# Shaping a minibinder for a pyridoxamine 5'-phosphate oxidase family protein

The target is a pyridoxamine 5'-phosphate oxidase family protein from Rothia.

Target sequence: MVENPIKNLTEERCWELLEAHEFGRLALAVGGEVDIYPVNYVAHGQKIYFRTAEGQKLSEVVISRKAAFEIDEIVDGTARSVVVHGNAQWLTSEADLTAVEALGLRTYAPTYKTNWVEVEPTSVSGREFEIGEEPTDEL

Starting binder sequence: SQRHFVFVMKKFIKYAEKRSPGDLDKLSLSYQILEALKRRDNDEALRILEIMAERYPNDEDYSFFANNMYRLISLNQ

Predicted structure:
């Protein structure tokens, strides 16, 4: 029997990974329909922030708070992933907007009106494992 | 944009009908908002959203939507 090849990440390590990346997958659910969106994001203060224009993402955030968010990486033969479940909230107050504008999130989208969304986590989990040859021929 | 307001409102109505199909009083308010938005009467839409939030403060779906939709319209008209 090989060592346990998959290890759980601590919550602290999960947030280090989230803070080190700027691109991930956002899942939004309205009425049993789930959509997944690639987004540029910033993790700060144990929350996830992204910007969106008018459209599908903003419409879903206005209707339902349910969200999940995911990142992954493969670095030097180690695979890691982090999944966040949480509540999405459209930010509209001056205090909230002042705070998030300081985070410096950049997008590749053309200049247009920007709507900030915050995902407040309800759970965070992560995994890592070494990418290597699996044991073979052992029964 | 007005088109986006109508889009969001239609999406909410579809969601609300699936979740609580027998809540005709709540759905009636929702359709009134949609019709006001289609005719570009955003002041009427905002007024009805206020009614929705006041009448159903303990319905998380409707209160969450009403508050966000009010902000969407009022900040972008």

Every structure and binding outcome described here is a computer prediction, not a measurement.

## Binder helices 1 and 4

The first mutant combines K14R in binder helix 1 with F64L in helix 4. Lys14 forms a salt bridge with target Glu33, and Phe64 lies across target Val62, Ile63, Ser64 and Arg65. The pair is predicted to impair binding greatly compared with the starting design, which remains the running best. The mutant cannot be placed reliably on the target, so its contacts are unknown. Arginine keeps the positive charge, making the lost ring the likelier cause, but neither change is tested alone.

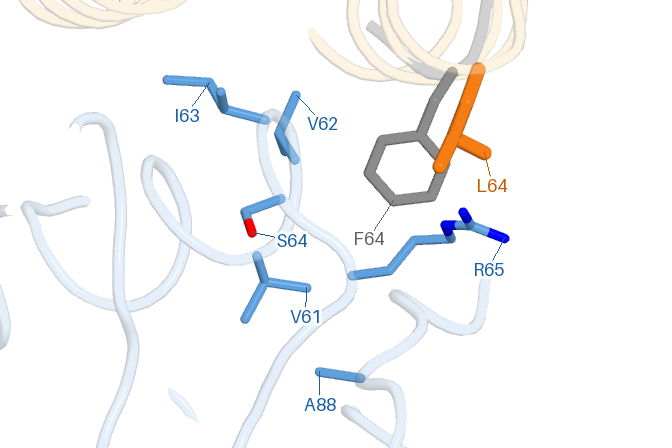
F64L near target Val62, Ile63 and Arg65, with the old side chain gray, the new one orange and target residues blue. The close-ups each come from a single predicted structure, whose polar contacts are dashed; the description keeps to bonds found in a majority of the models.

Next come S1Y and L72F. Ser1, at the binder's tip, hydrogen-bonds to target Glu54 through both backbone and side chain, while Leu72 in helix 4 rests against target Trp90. Predicted binding is severely impaired, and no trustworthy complex emerges. Either bulky ring might be hard to accommodate.

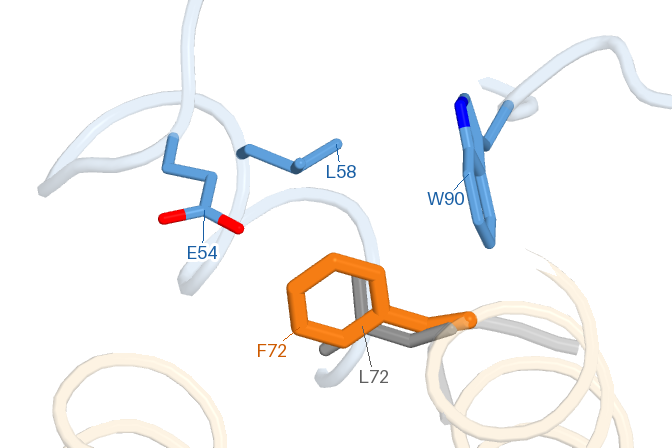
L72F overlaid on the earlier design's pose, near target Glu54, Leu58 and Trp90.

K11S shortens a helix 1 lysine that lies along target Glu60 and Ile63. This change is predicted to impair binding. Ser11 only grazes Ile63, and new hydrogen bonds from binder His4 and Lys18 do not compensate. Lysine has a long hydrocarbon stem beneath its charge, and that reach is probably what serine lacks.

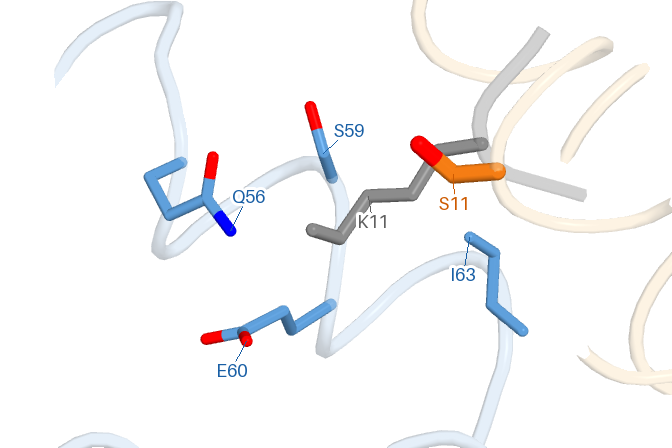
K11S beside target Ser59, Glu60 and Ile63.

Another mutant carries H4T, Y15T and R71H. In helix 1, His4 touches target Glu54, Gly55 and Leu58 and hydrogen-bonds to the Gly55 backbone, while Tyr15 covers target Val30, Gly31 and Ile63. Arg71 in helix 4 meets target Trp90 and Thr92. Together the changes are expected to impair binding heavily, and the binder's placement becomes uncertain. Each new side chain is smaller, so several patches may loosen at once.

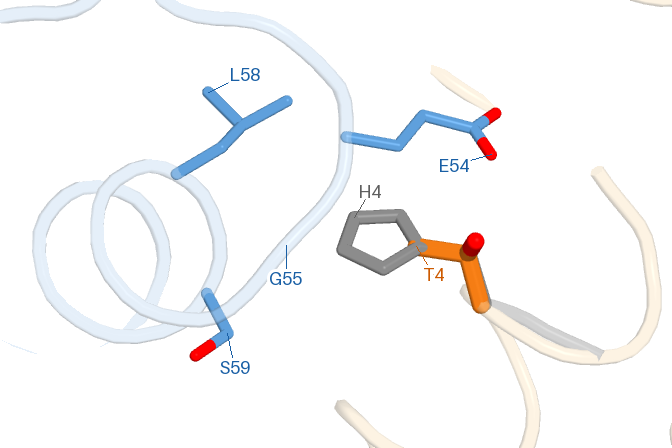
H4T overlaid on the earlier design's pose, near target Glu54, Gly55 and Leu58.

## The target's hydrophobic surface: Val62, Ile63 and Trp90

F65L replaces a helix 4 ring that sits against target Val62 and Ile63. This single change is predicted to impair binding greatly, leaving no dependable model of the complex. Leucine is also hydrophobic, so the position seems to need something more, perhaps the size or flat face of phenylalanine.

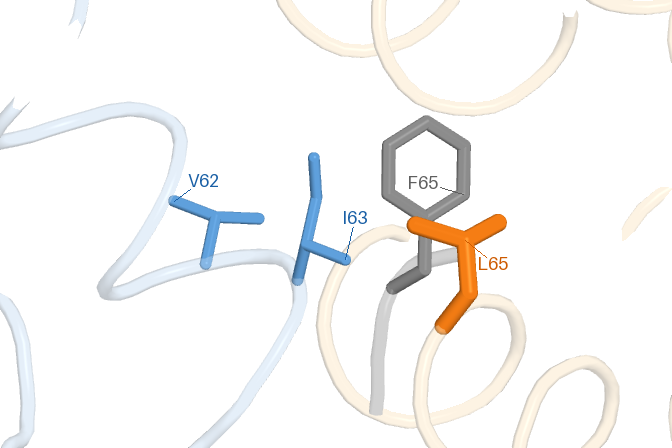
F65L beside target Val62 and Ile63.

L72E puts a carboxylate where the binder's leucine touches target Trp90. The computed result is a large impairment of binding. No reliable contacts can be read, but a charge in a nonpolar spot is a plausible cause: glutamate would have to shed water with little in return.

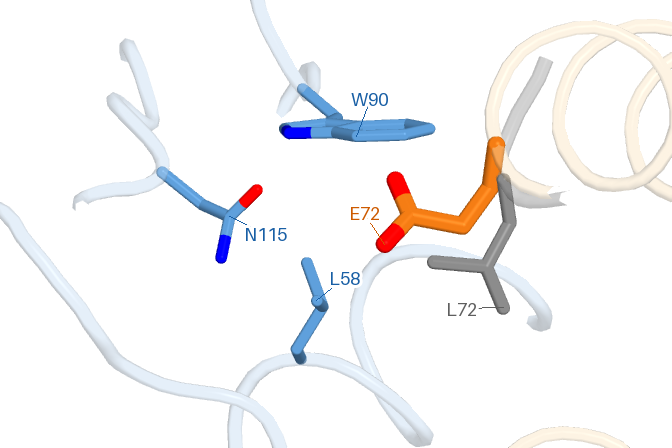
L72E overlaid on the earlier design's pose, near target Leu58, Trp90 and Asn115.

F65D, R71M and L72K together alter the helix 4 residues that meet target Val62, Ile63, Trp90 and Thr92. Modelled binding is strongly impaired, again without a credible bound arrangement. Two hydrophobic residues become charged, and since both positions are sensitive to single changes, either could be enough.

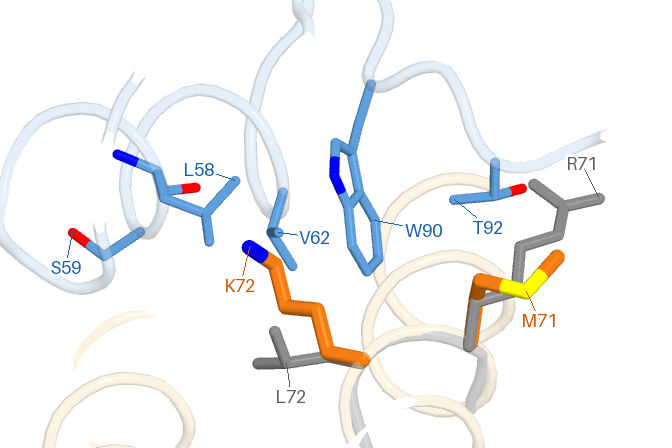
L72K and R71M overlaid on the earlier design's pose, near target Val62, Trp90 and Thr92.

The next mutant joins V8T with R71L and L72N. Val8 in helix 1 contacts target Ser59 and Val62; binder Arg71 and Leu72 share target Trp90, with the arginine also reaching Thr92. The combination is predicted to impair binding. Thr8 keeps valine's contacts, adds Ile63 and hydrogen-bonds to Ser59. Asn72 still touches Trp90, but Leu71 has no lasting partner, and binder His4, Tyr15 and Phe64 each give up an interaction. These losses may outweigh the gains, which include binder His4 and Phe5 reaching Trp90.

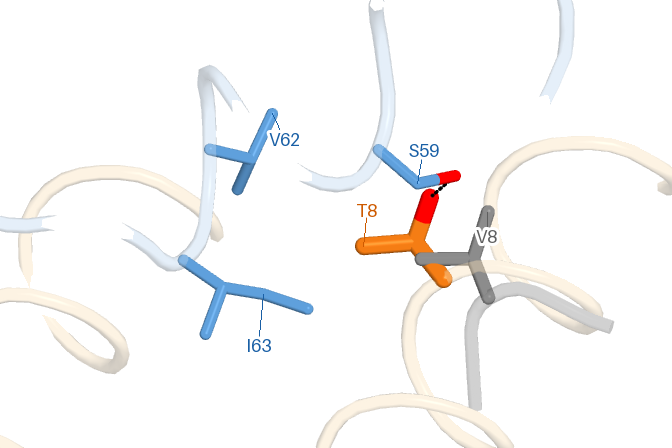
V8T beside target Ser59, Val62 and Ile63.

## The rim of the interface

F7D, still on the starting design, swaps the helix 1 ring over target Ser59 for aspartate. A large impairment of binding is predicted. Asp7 makes no persistent contact, binder Ser1 loses its side-chain bond to target Glu54, binder His4 leaves target Leu58, and binder Lys18 loses its salt bridge with target Glu33. The missing ring could matter, but so could a negative charge facing a stretch of target that includes Glu54 and Glu60.

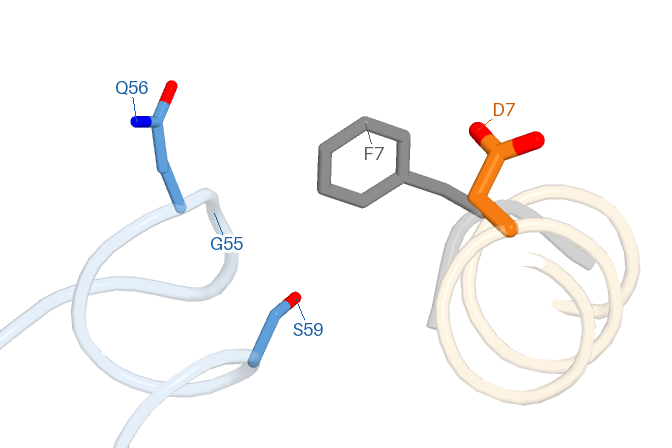
F7D beside target Gly55, Gln56 and Ser59.

R71Y exchanges the binder arginine spanning target Trp90 and Thr92 for an aromatic residue. It is expected to impair binding sharply. Tyr71 keeps the Trp90 contact and loses Thr92, a modest difference that does not explain so large an effect.

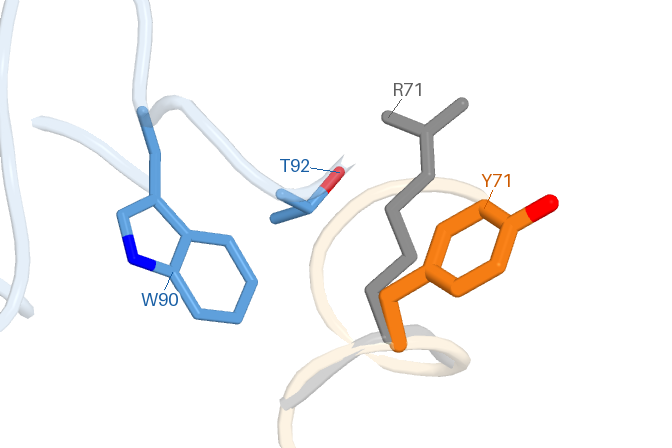
R71Y beside target Trp90 and Thr92.

Y15D replaces the helix 1 tyrosine that bridges target Val30, Gly31 and Ile63. Binding is impaired in the prediction. Asp15 still meets Val30 and Gly31 and gains a hydrogen bond to the Gly31 backbone, but it falls short of Ile63. The salt bridge from binder Lys18 to target Glu33 is among the other losses. A hydrogen bond that must compete with water is probably poor compensation for a ring's nonpolar coverage.

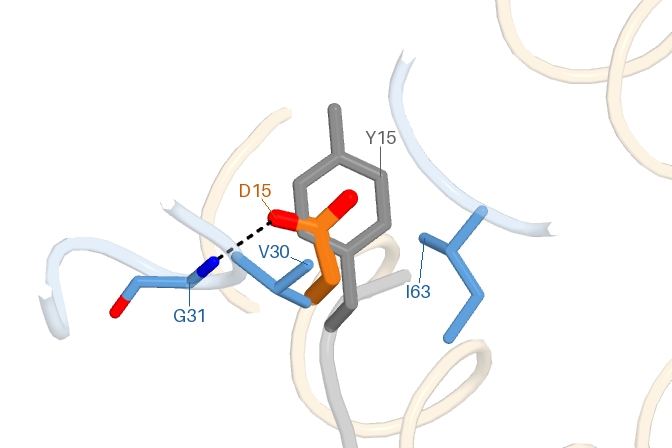
Y15D beside target Val30, Gly31 and Ile63.

## The end of the target helix and its flanks

F64W and N68F enlarge two helix 4 residues. Phe64 covers target Val62 through Arg65, and binder Asn68 touches Val62 and hydrogen-bonds to its backbone. The pair is predicted to impair binding severely, and the binder finds no convincing position. Crowding is one possible cause; another is that a phenylalanine side chain cannot make asparagine's hydrogen bond.

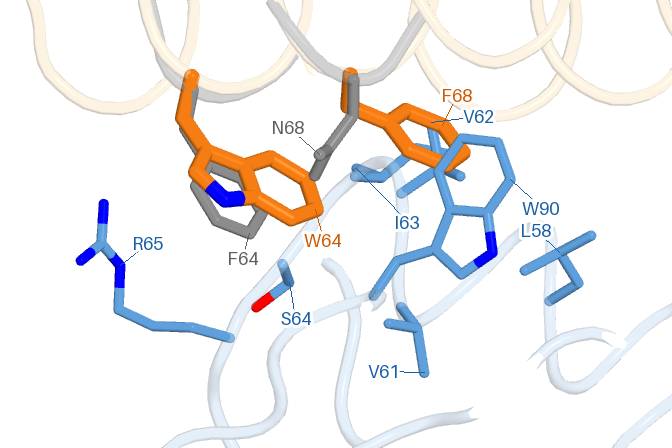
F64W and N68F overlaid on the earlier design's pose, near target Val61, Val62, Arg65 and Trp90.

K26I and F64Y come next. Lys26 in binder helix 2 has no regular contact with the target, whereas Phe64 lies where the target helix turns into a loop. This mutant is predicted to improve binding and becomes the running best, carrying both changes forward. Tyr64 stays against target Ile63, Ser64 and Arg65, leaves Val62, and hydrogen-bonds to the backbones of target Val61 and Ala88. Binder Val8 gains Ile63, while binder Lys11 loosens its hold. The added hydroxyl is the likely benefit, since it satisfies backbone groups while preserving the ring. Ile26 stays out of contact, though an indirect contribution cannot be excluded.

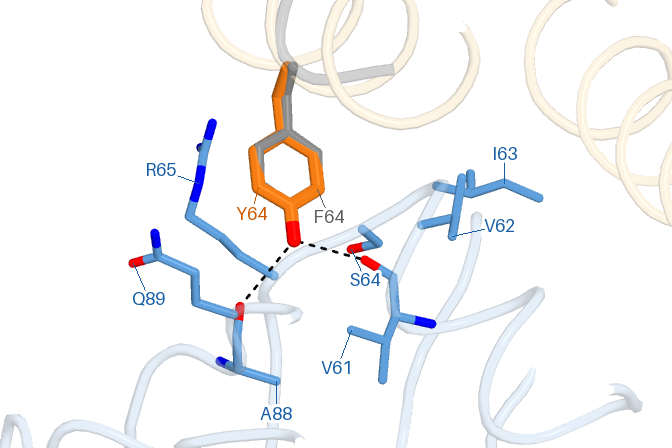
F64Y among target Val61, Ile63, Ser64, Arg65 and Ala88.

K11L, K18R and P57K are added to this new running best. Binder Lys11 now only brushes target Gln56, Ser59, Glu60 and Ile63, Lys18 pairs with target Glu33, and Pro57 sits in a binder loop without a target partner. Predicted binding is essentially unchanged, so the changes are not kept. Leu11 settles against Ser59 and Ile63, Arg18 preserves the salt bridge, and Lys57 stays out of contact. Gains and losses elsewhere may cancel. Considered with K11S, this suggests that size matters more than charge at position 11.

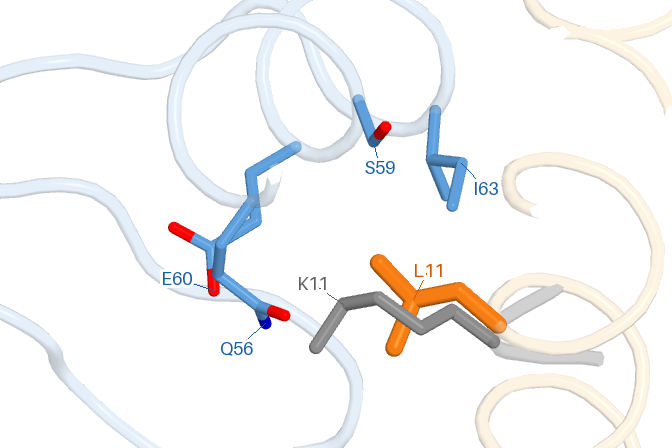
K11L beside target Ser59, Glu60 and Ile63.

R71E and L72F alter neighbours in helix 4. In the running best, Arg71 lightly touches target Trp90 and Thr92, and Leu72 leans on Trp90. The mutant is computed to impair binding greatly. Yet Glu71 contacts Thr92, and Phe72 reaches target Leu58 as well as Trp90, so the contacts do not account for the result. Charge reversal or extra bulk could be responsible.

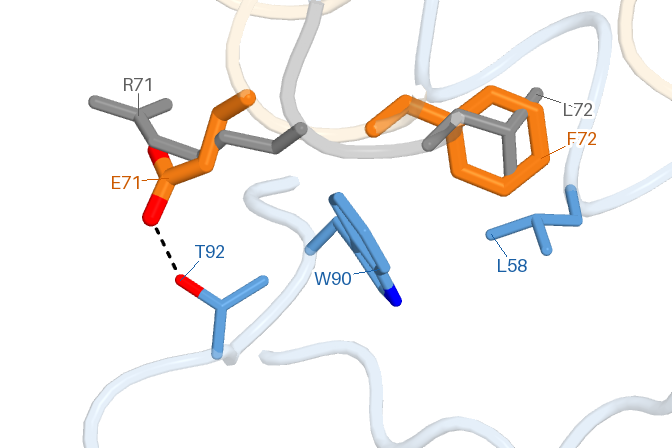
L72F and R71E beside target Leu58, Trp90 and Thr92.

## Along the target from Glu54 to Arg65

H4F replaces the helix 1 histidine, which here touches target Glu54 and Gly55 and hydrogen-bonds to the Gly55 backbone. The change is predicted to improve binding and joins the running best. Phe4 gives up the hydrogen bond but spreads over target Glu54, Gly55, Leu58 and Ser59. Binder Leu72 gains target Val62, although binder Tyr64 and Asn68 each lose an interaction. Because the change stands alone, the credit is clear. A larger, less polar ring probably suits the surface around Leu58 better.

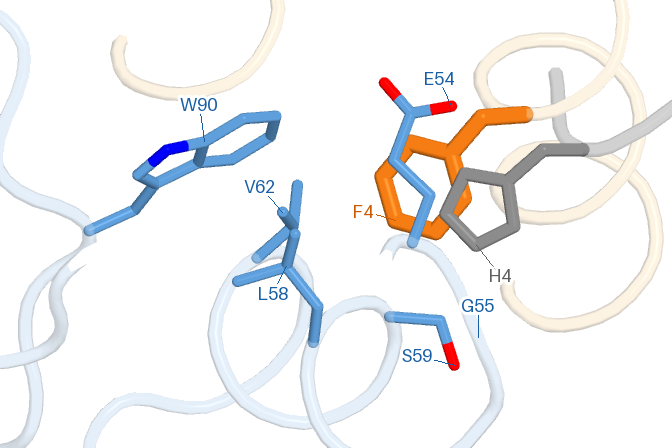
H4F among target Glu54, Gly55, Leu58 and Ser59.

F5M, F7Y and A53M follow. Of these binder residues, only Phe7 consistently meets the target, at Ser59; Phe5 in helix 1 and Ala53 in helix 3 do not. Modelled binding improves, and all three changes enter the running best. Tyr7 keeps the Ser59 contact, and neither methionine engages the target. Binder Lys11 now hydrogen-bonds to Ser59, Tyr64 regains target Ala88, and Asn68 again rests against target Val62, while a few other contacts lapse. A subtle shift in how the helices sit may be responsible, but no single change can be credited.

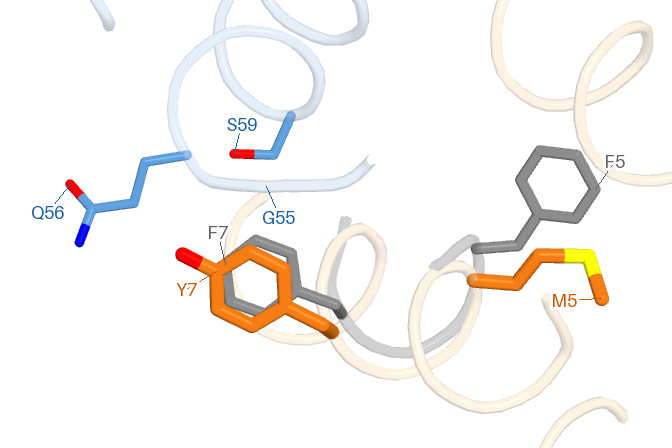
F7Y and F5M with target Gly55, Gln56 and Ser59.

E60A, D61P and F65V all fall in helix 4. The binder's Glu60 hydrogen-bonds through its backbone to target Arg65, binder Asp61 forms a salt bridge with the same arginine, and binder Phe65 covers target Val62 and Ile63. The set is predicted to impair binding and is dropped. Ala60 scarcely reaches Arg65, Pro61 loses the salt bridge, and Val65 retains only Ile63. The smaller side chain at 65 echoes F65L, but the lost charges or proline's restricted backbone may also contribute.

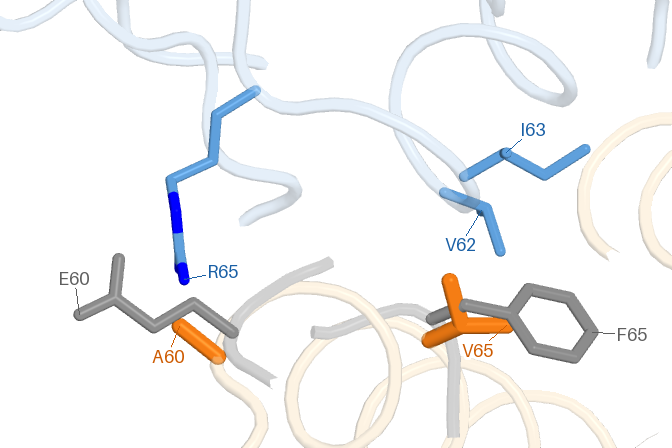
F65V and E60A beside target Val62, Ile63 and Arg65.

Y7N puts a small neutral amide in place of the binder ring on target Ser59. Binding is predicted to stay about the same, and the running best keeps Tyr7. Asn7 has no stable contact, while binder Lys11 lies more closely against Ser59. The ring therefore looks dispensable here, which points to charge as the trouble with F7D, although the two mutants have different backgrounds.

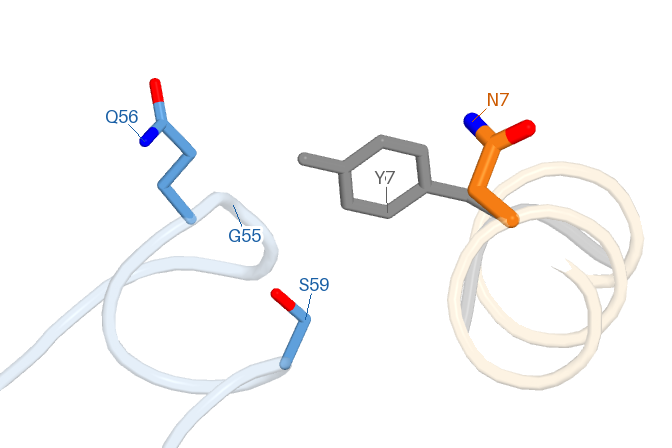
Y7N beside target Gly55, Gln56 and Ser59.

## The whole interface

The best design overall carries H4F, F5M, F7Y, K26I, A53M and F64Y, which together are predicted to improve binding greatly over the start.

Final binder sequence: SQRFMVYVMKKFIKYAEKRSPGDLDILSLSYQILEALKRRDNDEALRILEIMMERYPNDEDYSYFANNMYRLISLNQ

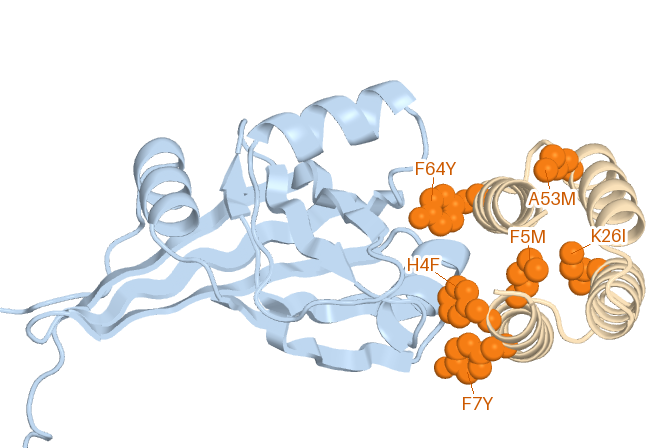
The final complex, with the target pale blue, the binder pale orange and side chains that differ from the start as orange spheres.

The predictions favor a binder whose helices 1 and 4 surround target Val62 and Ile63 with largely nonpolar side chains: Val8, Phe12, Tyr15 and Phe65. Even leucine is a poor substitute at binder position 65. Position 4 does better with phenylalanine than histidine. Position 64 appears to suit tyrosine, whose hydroxyl reaches the target backbone alongside binder Asn68, though that change is never tested alone. Near target Trp90 and Thr92, the favored binder residues remain Arg71 and Leu72.

At the edges, the predictions support a long side chain at binder position 11 and complementary charges, with binder Lys18 facing target Glu33 and binder Asp61 facing target Arg65. Binder position 7 accepts a ring or a neutral amide. The predictions disfavor acidic residues at binder positions 7, 15 and 72, smaller side chains at 65, tyrosine at 71, and bulkier rings at 64 and 68 together.